Designing a minibinder against a bacterial hemerythrin-like domain-containing protein

The target is a hemerythrin-like domain-containing protein from bacteria.

Target sequence: MGKIIWSSAYSVQSAFIDHQHQILVGIVNDFNQAIARGEGMKTAYSILNRLIQYAEQHFRDEEKLMEIARYPAEQLQAHIREHEKLTEDIFRHGENWHSYGKEALPEIGRFLKEWLLDHILTSDMKYSKYVANVDDAFLSVR

Starting binder sequence: SEQANVIDEIRFIPYILNRLKAEGASEEERAAKARYLTREAIPYLPRKRRFLRRLSRFNRRFGLQ

All structures and effects described here come from a structure prediction model rather than measurement, and real binding may differ.

1. The swap N59Q, in the binder's second helix, is predicted to boost binding over the starting design. Asn59 hydrogen bonds to target Tyr45 and Asn49. Glutamine gives up the bond to Tyr45 but keeps the one to Asn49 and also rests against that residue, so its extra methylene may improve the fit. Elsewhere, binder Leu64 reaches target Asn49 and binder Arg47 pairs with target Glu84, while binder Glu40 loses its salt bridge to target Lys64. This mutant becomes the reference.

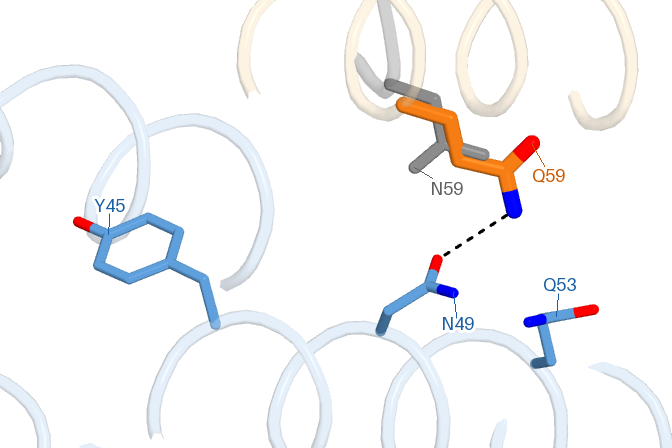
N59Q, with the old side chain in gray, the new one in orange, and target Tyr45, Asn49 and Gln53 in blue. Dashes in these pictures mark polar contacts in a single prediction; a bond that most other predictions lack is treated as absent in the text.

2. Together, F12K and Y15M in the first helix leave predicted binding about the same. Binder Phe12 lies against target Lys64, while binder Tyr15 contacts target Phe138 and Leu139 and hydrogen bonds to the latter's backbone. Neither replacement holds a lasting contact. The binder repositions, bringing its Ile7 to target Glu67 and its Ile10 to target Lys64 and Glu67, which may offset the missing rings. The reference stands.

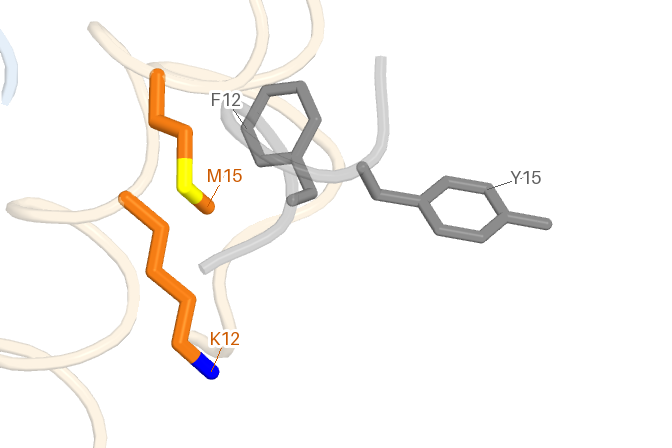
Y15M and F12K, with the old binder superimposed on the new pose.

3. F12A with R54K, one in each helix, is predicted to be tolerated. Alanine drops the contact between binder Phe12 and target Lys64. Binder Arg54 bridges target Glu88 and Glu95 while leaning on Phe91, and lysine keeps all but the link to Glu95. Binder Arg61 picks up that glutamate, perhaps compensating, although binder Phe58 loses touch with target Gly94 and Glu95. Neither swap is kept.

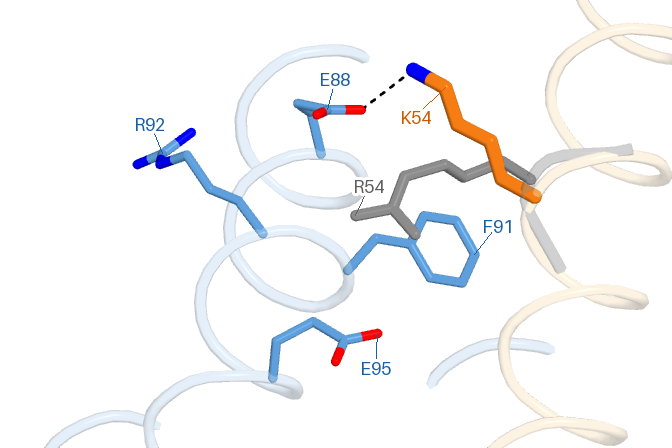
R54K beside target Glu88, Phe91, Arg92 and Glu95.

4. For Y15F alone, the predicted effect is neutral. Without its hydroxyl, this first-helix residue no longer hydrogen bonds to the backbone of target Leu139, and the ring only grazes target Phe138. The tyrosine's contacts therefore seem to add little in this setting. The reference is unchanged.

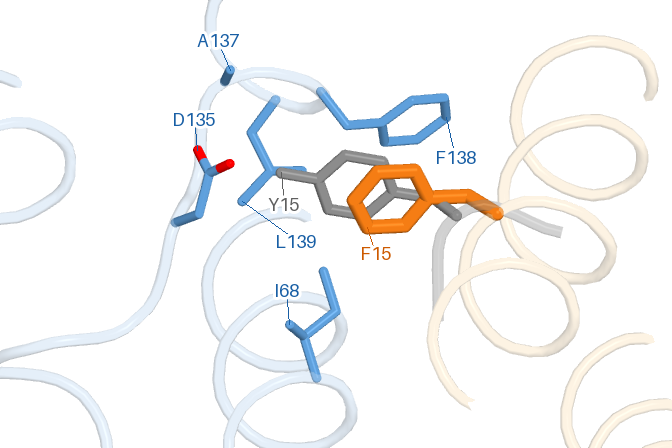
Y15F near target Ile68, Ala137, Phe138 and Leu139.

5. Combining I16K in the first helix with R47A in the second makes little difference to predicted binding. Lys16 retains the isoleucine's contact with target Ile68 but brings a positive charge near target Lys64. Ala47 gives up the arginine's salt bridges to target Glu56, Glu63 and Glu84, and binder Tyr44 comes away from target Arg60. The contacts do not explain why these losses cost so little. The mutant is set aside.

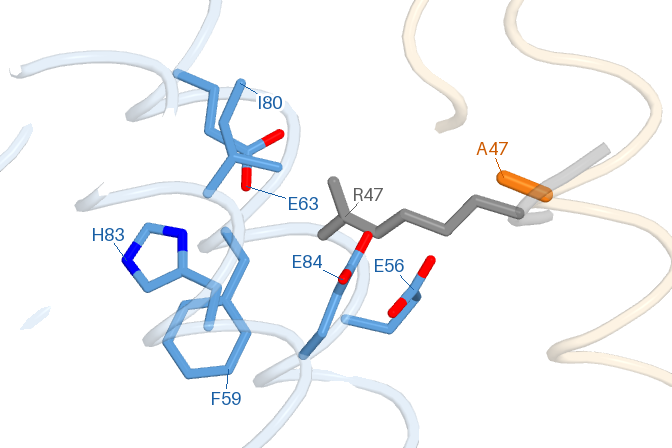
R47A with target Glu56, Glu63, Ile80 and Glu84 among its neighbours.

6. E27P, in the second helix, has no appreciable predicted effect. Neither glutamate nor proline engages the target from this position, which probably explains the indifference. The reference keeps Glu27.

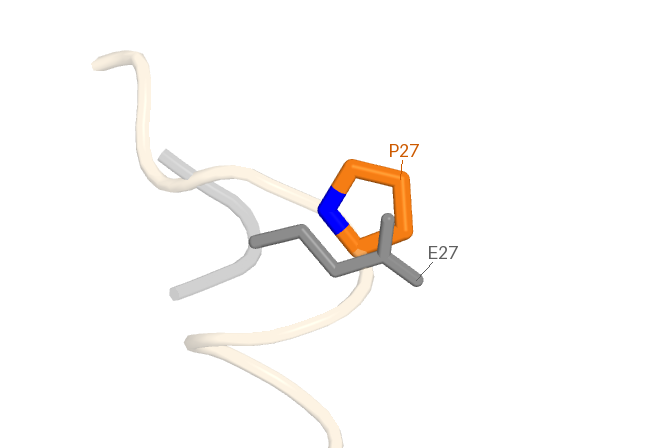
E27P, with no target residue near enough to show.

7. With P14I and Y15F in the first helix, predicted binding is much stronger. Phe15 trades the tyrosine's hold on target Leu139 for a hydrophobic seat against target Ile68 and Phe138. In the second helix, binder Tyr36 and the backbone of binder Ile42 gain hydrogen bonds to target Gln77. Since Y15F alone is neutral, P14I makes the difference, at least alongside Phe15, yet position 14 has no lasting target contact before or after. Removing a proline may let the helix take a more regular shape and present its neighbours better. Both swaps enter the reference.

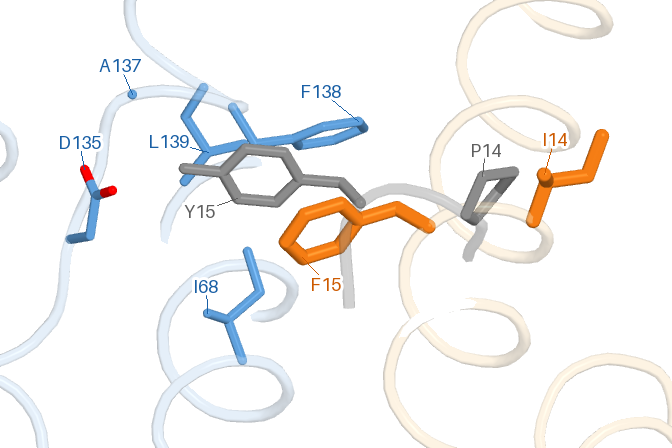
Y15F and P14I, shown with target Ile68, Ala137, Phe138 and Leu139.

8. I42P, in the second helix, is predicted to be severely damaging. Binder Ile42 sits against target Gln77 and Ile80, with a backbone hydrogen bond to Gln77, and proline keeps none of this. The binder settles differently: its Phe12 moves onto target Phe16 and Leu65, its Phe15 leaves target Ile68, and its Glu40 replaces its Glu9 as the partner of target Arg60. Proline lacks an amide hydrogen and may distort the helix here. Ile42 stays.

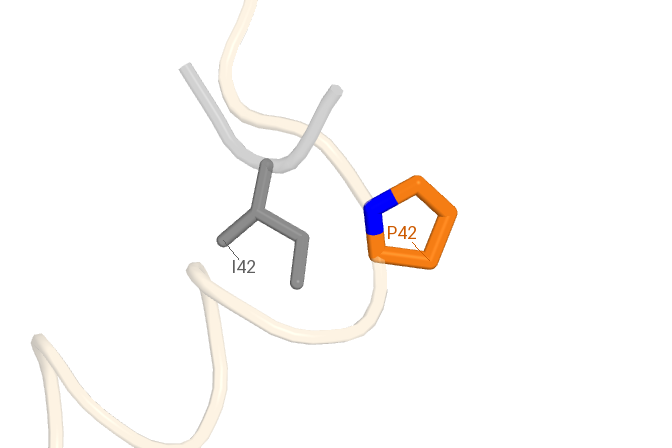
I42P, with the old binder overlaid on the new pose.

9. The pair D8E and P46R, in the first and second helices respectively, has a strongly negative predicted effect. Asp8 only brushes target Lys64 and Arg142, Glu8 holds neither, and position 46 is out of contact in both forms. The visible losses are next door: binder Glu9 loses its salt bridges to target Arg60 and Lys64, and binder Phe12 parts from Lys64. Binder Glu40 also approaches the similarly charged target Glu67. Disturbed charge pairing is a plausible cause, but neither swap can be singled out, and both are dropped.

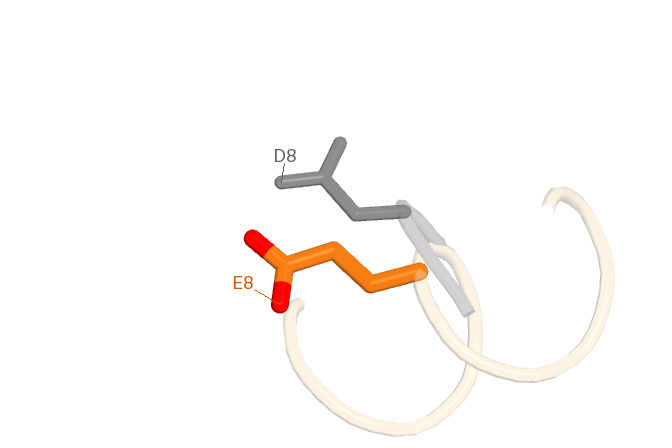
D8E, with the old binder aligned to the new pose.

10. Predicted binding is weaker with F15I in the first helix and E40D in the second. Where Phe15 covers target Ile68 and Phe138, the smaller, branched isoleucine just reaches Ile68. Asp40 loses the glutamate's faint contact with target Gln77. Binder Phe12 also leaves target Phe138, and binder Ile42 loses its bond to Gln77. Shorter reach at either position could be responsible, and the reference stays as it is.

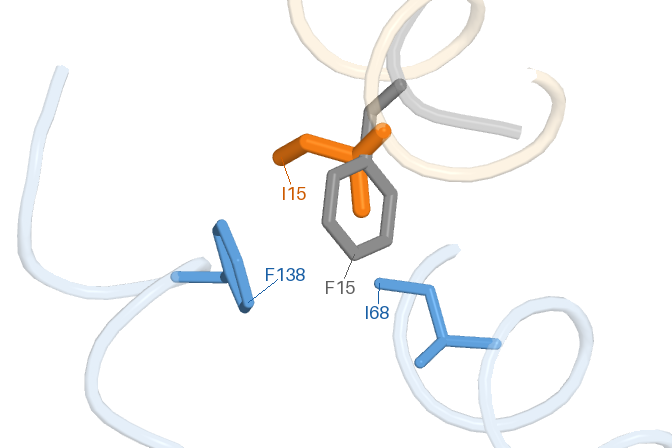
F15I next to target Ile68 and Phe138.

11. R11Y in the first helix and Y36R in the second are together predicted to diminish binding. Tyr11 meets target Phe138 just as the arginine does. Tyr36 rests on target Ala73 and hydrogen bonds to Gln77, whereas Arg36 finds no stable partner. The bond from binder Ile42 to Gln77 goes too, and binder Glu40 nears the negative charge of target Glu67. The contacts point toward position 36, though no mutant separates the swaps. Neither is carried forward.

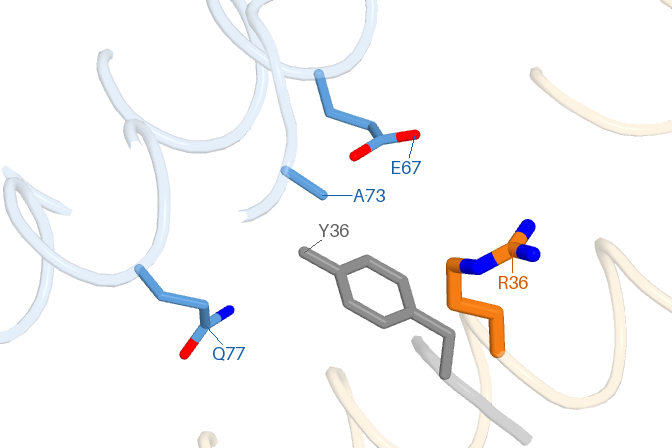
Y36R alongside target Glu67, Ala73 and Gln77.

12. A41N and Y44N, both in the second helix, make predicted binding far weaker. Asn41 exchanges the alanine's light contact with target Gln77 and Ile80 for a hydrogen bond to target Lys64. Tyr44 lies across target Glu56 and Arg60 and hydrogen bonds to Glu56, all of which the short asparagine loses. The binder moves, breaking salt bridges from its Glu9 to target Arg60 and from its Glu23 to target Arg70. The missing ring, the new polar group at 41, or both may drive the move. The mutant is discarded.

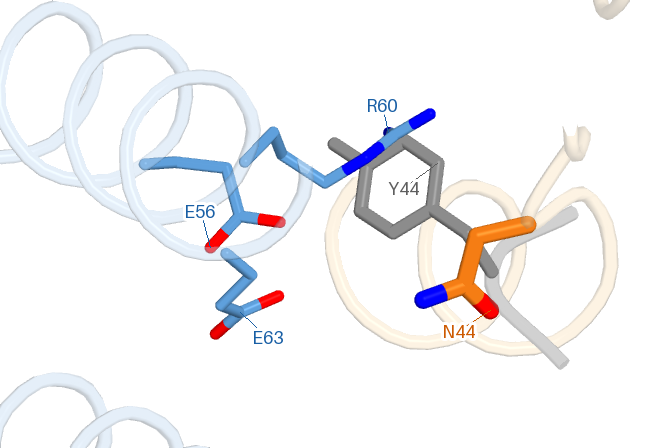
Y44N facing target Glu56, Arg60 and Glu63.

13. For the second-helix swaps L37Y and R54K, the predicted effect is negative. Tyr37 keeps the leucine's contact with target Glu67 and adds a hydrogen bond to it. However, binder Lys33 loses its salt bridge to that glutamate, and binder Tyr36 leaves target Ala73 and Gln77. Lys54 again cedes target Glu95 to binder Arg61. Because R54K is tolerated in mutant 3, crowding by the larger Tyr37 is a reasonable suspicion, though the backgrounds differ. The reference is retained.

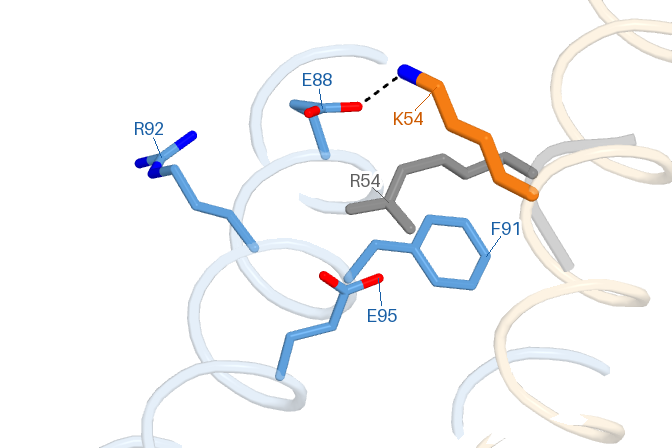
R54K in this mutant, with target Glu88, Phe91, Arg92 and Glu95.

14. Y44H with R61E, also in the second helix, is predicted to be damaging. Histidine hydrogen bonds to target Arg60 and touches Ile80, but lacks the tyrosine's hold on target Glu56. Binder Arg61 lies against target Glu95, so a glutamate there puts like charges side by side. Binder Arg47 gains a salt bridge to Glu56, while binder Arg50 loses one to target Glu84. Either the smaller ring or the repulsion could account for the decline, and neither swap is adopted.

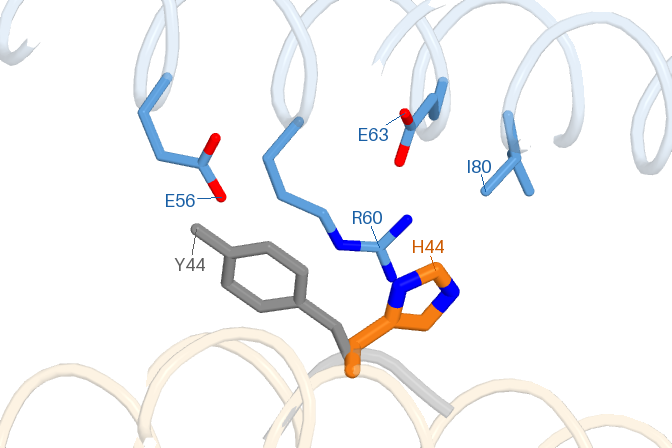
Y44H among target Glu56, Arg60, Glu63 and Ile80.

15. N5D, early in the first helix, leaves predicted binding essentially level. Neither side chain engages the target. Binder Tyr36 and Ile42 nevertheless lose their hydrogen bonds to target Gln77, which suggests that those bonds alone do not explain the earlier gain or setbacks. Asn5 remains in the reference.

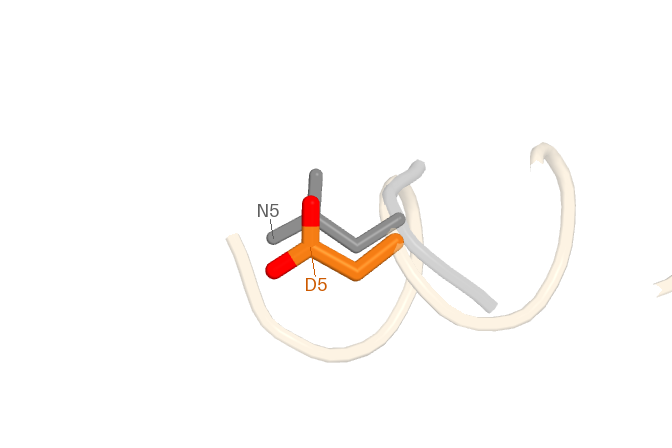
N5D, with no target residue within drawing distance.

16. The second-helix pair P43A and P46R is predicted to be advantageous. Neither position holds a target contact before or after, so the benefit appears indirect, perhaps from a more regular helix without these prolines. Binder Phe15 gains target Ala137 and Val141 as it and Phe12 leave target Phe138. Binder Glu40 takes over from the Ile42 backbone in hydrogen bonding to target Gln77. P46R also appears in the much poorer mutant 9, so it is no guarantee of improvement, and the credit belongs to the pair. Both swaps are kept.

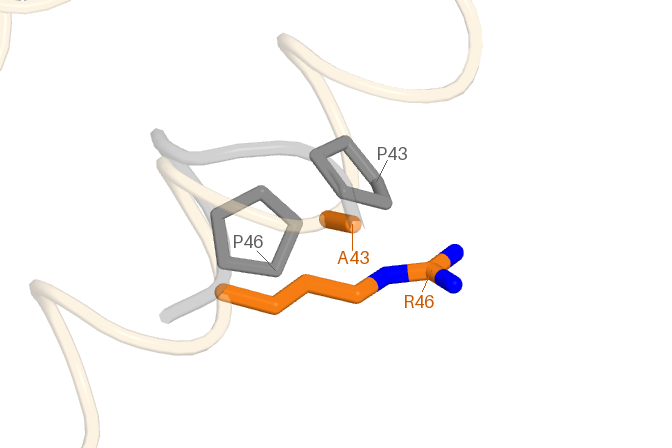
P43A and P46R, with no target residue close enough to appear.

The best design overall is mutant 16, which carries P14I, Y15F, P43A, P46R and N59Q. Its predicted binding is much stronger than that of the starting design, and its interface is modelled with confidence.

Final binder sequence: SEQANVIDEIRFIIFILNRLKAEGASEEERAAKARYLTREAIAYLRRKRRFLRRLSRFQRRFGLQ

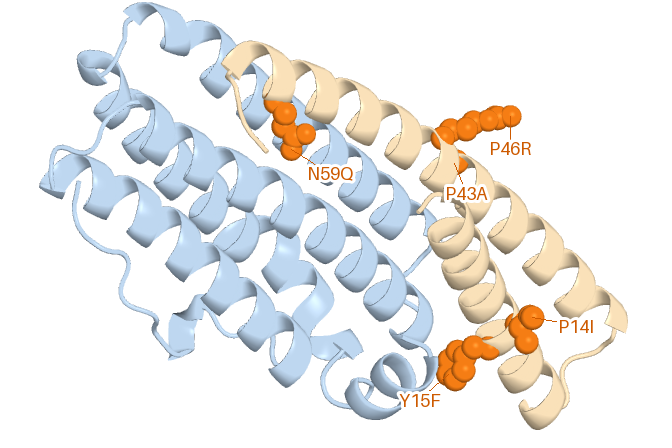
The final complex, with the target in pale blue, the binder in pale orange, and side chains that differ from the start as orange spheres.

Against this target, the predictions favor large hydrophobic side chains at binder positions 51, 55, 58 and 62, covering the surface around target Tyr45, Ile52 and Phe91. That advice rests on contacts alone, since no mutant changes them. Beside this patch they favor Gln59 against target Asn49, and positive residues at 54 and 61 near target Glu88 and Glu95. A second hydrophobic patch brings binder Phe12, Phe15 and Ile16 around target Ile68. Complementary charges border it, pairing binder Glu9 with target Arg60 and Lys64, binder Glu23 with target Arg70, and binder Lys33 with target Glu67. Binder Tyr44 adds a ring against target Arg60 and a hydrogen bond to target Glu56.

The predictions also favor replacing the binder's prolines at 14, 43 and 46, in the combinations described, even though these positions do not engage the target. Proline at 42 is the clearest thing to avoid. With less certainty, because the swaps come in pairs, the predictions argue against shrinking binder Phe15 or Tyr44, replacing Tyr36 with arginine, enlarging Leu37, or placing an acidic side chain beside target Glu95.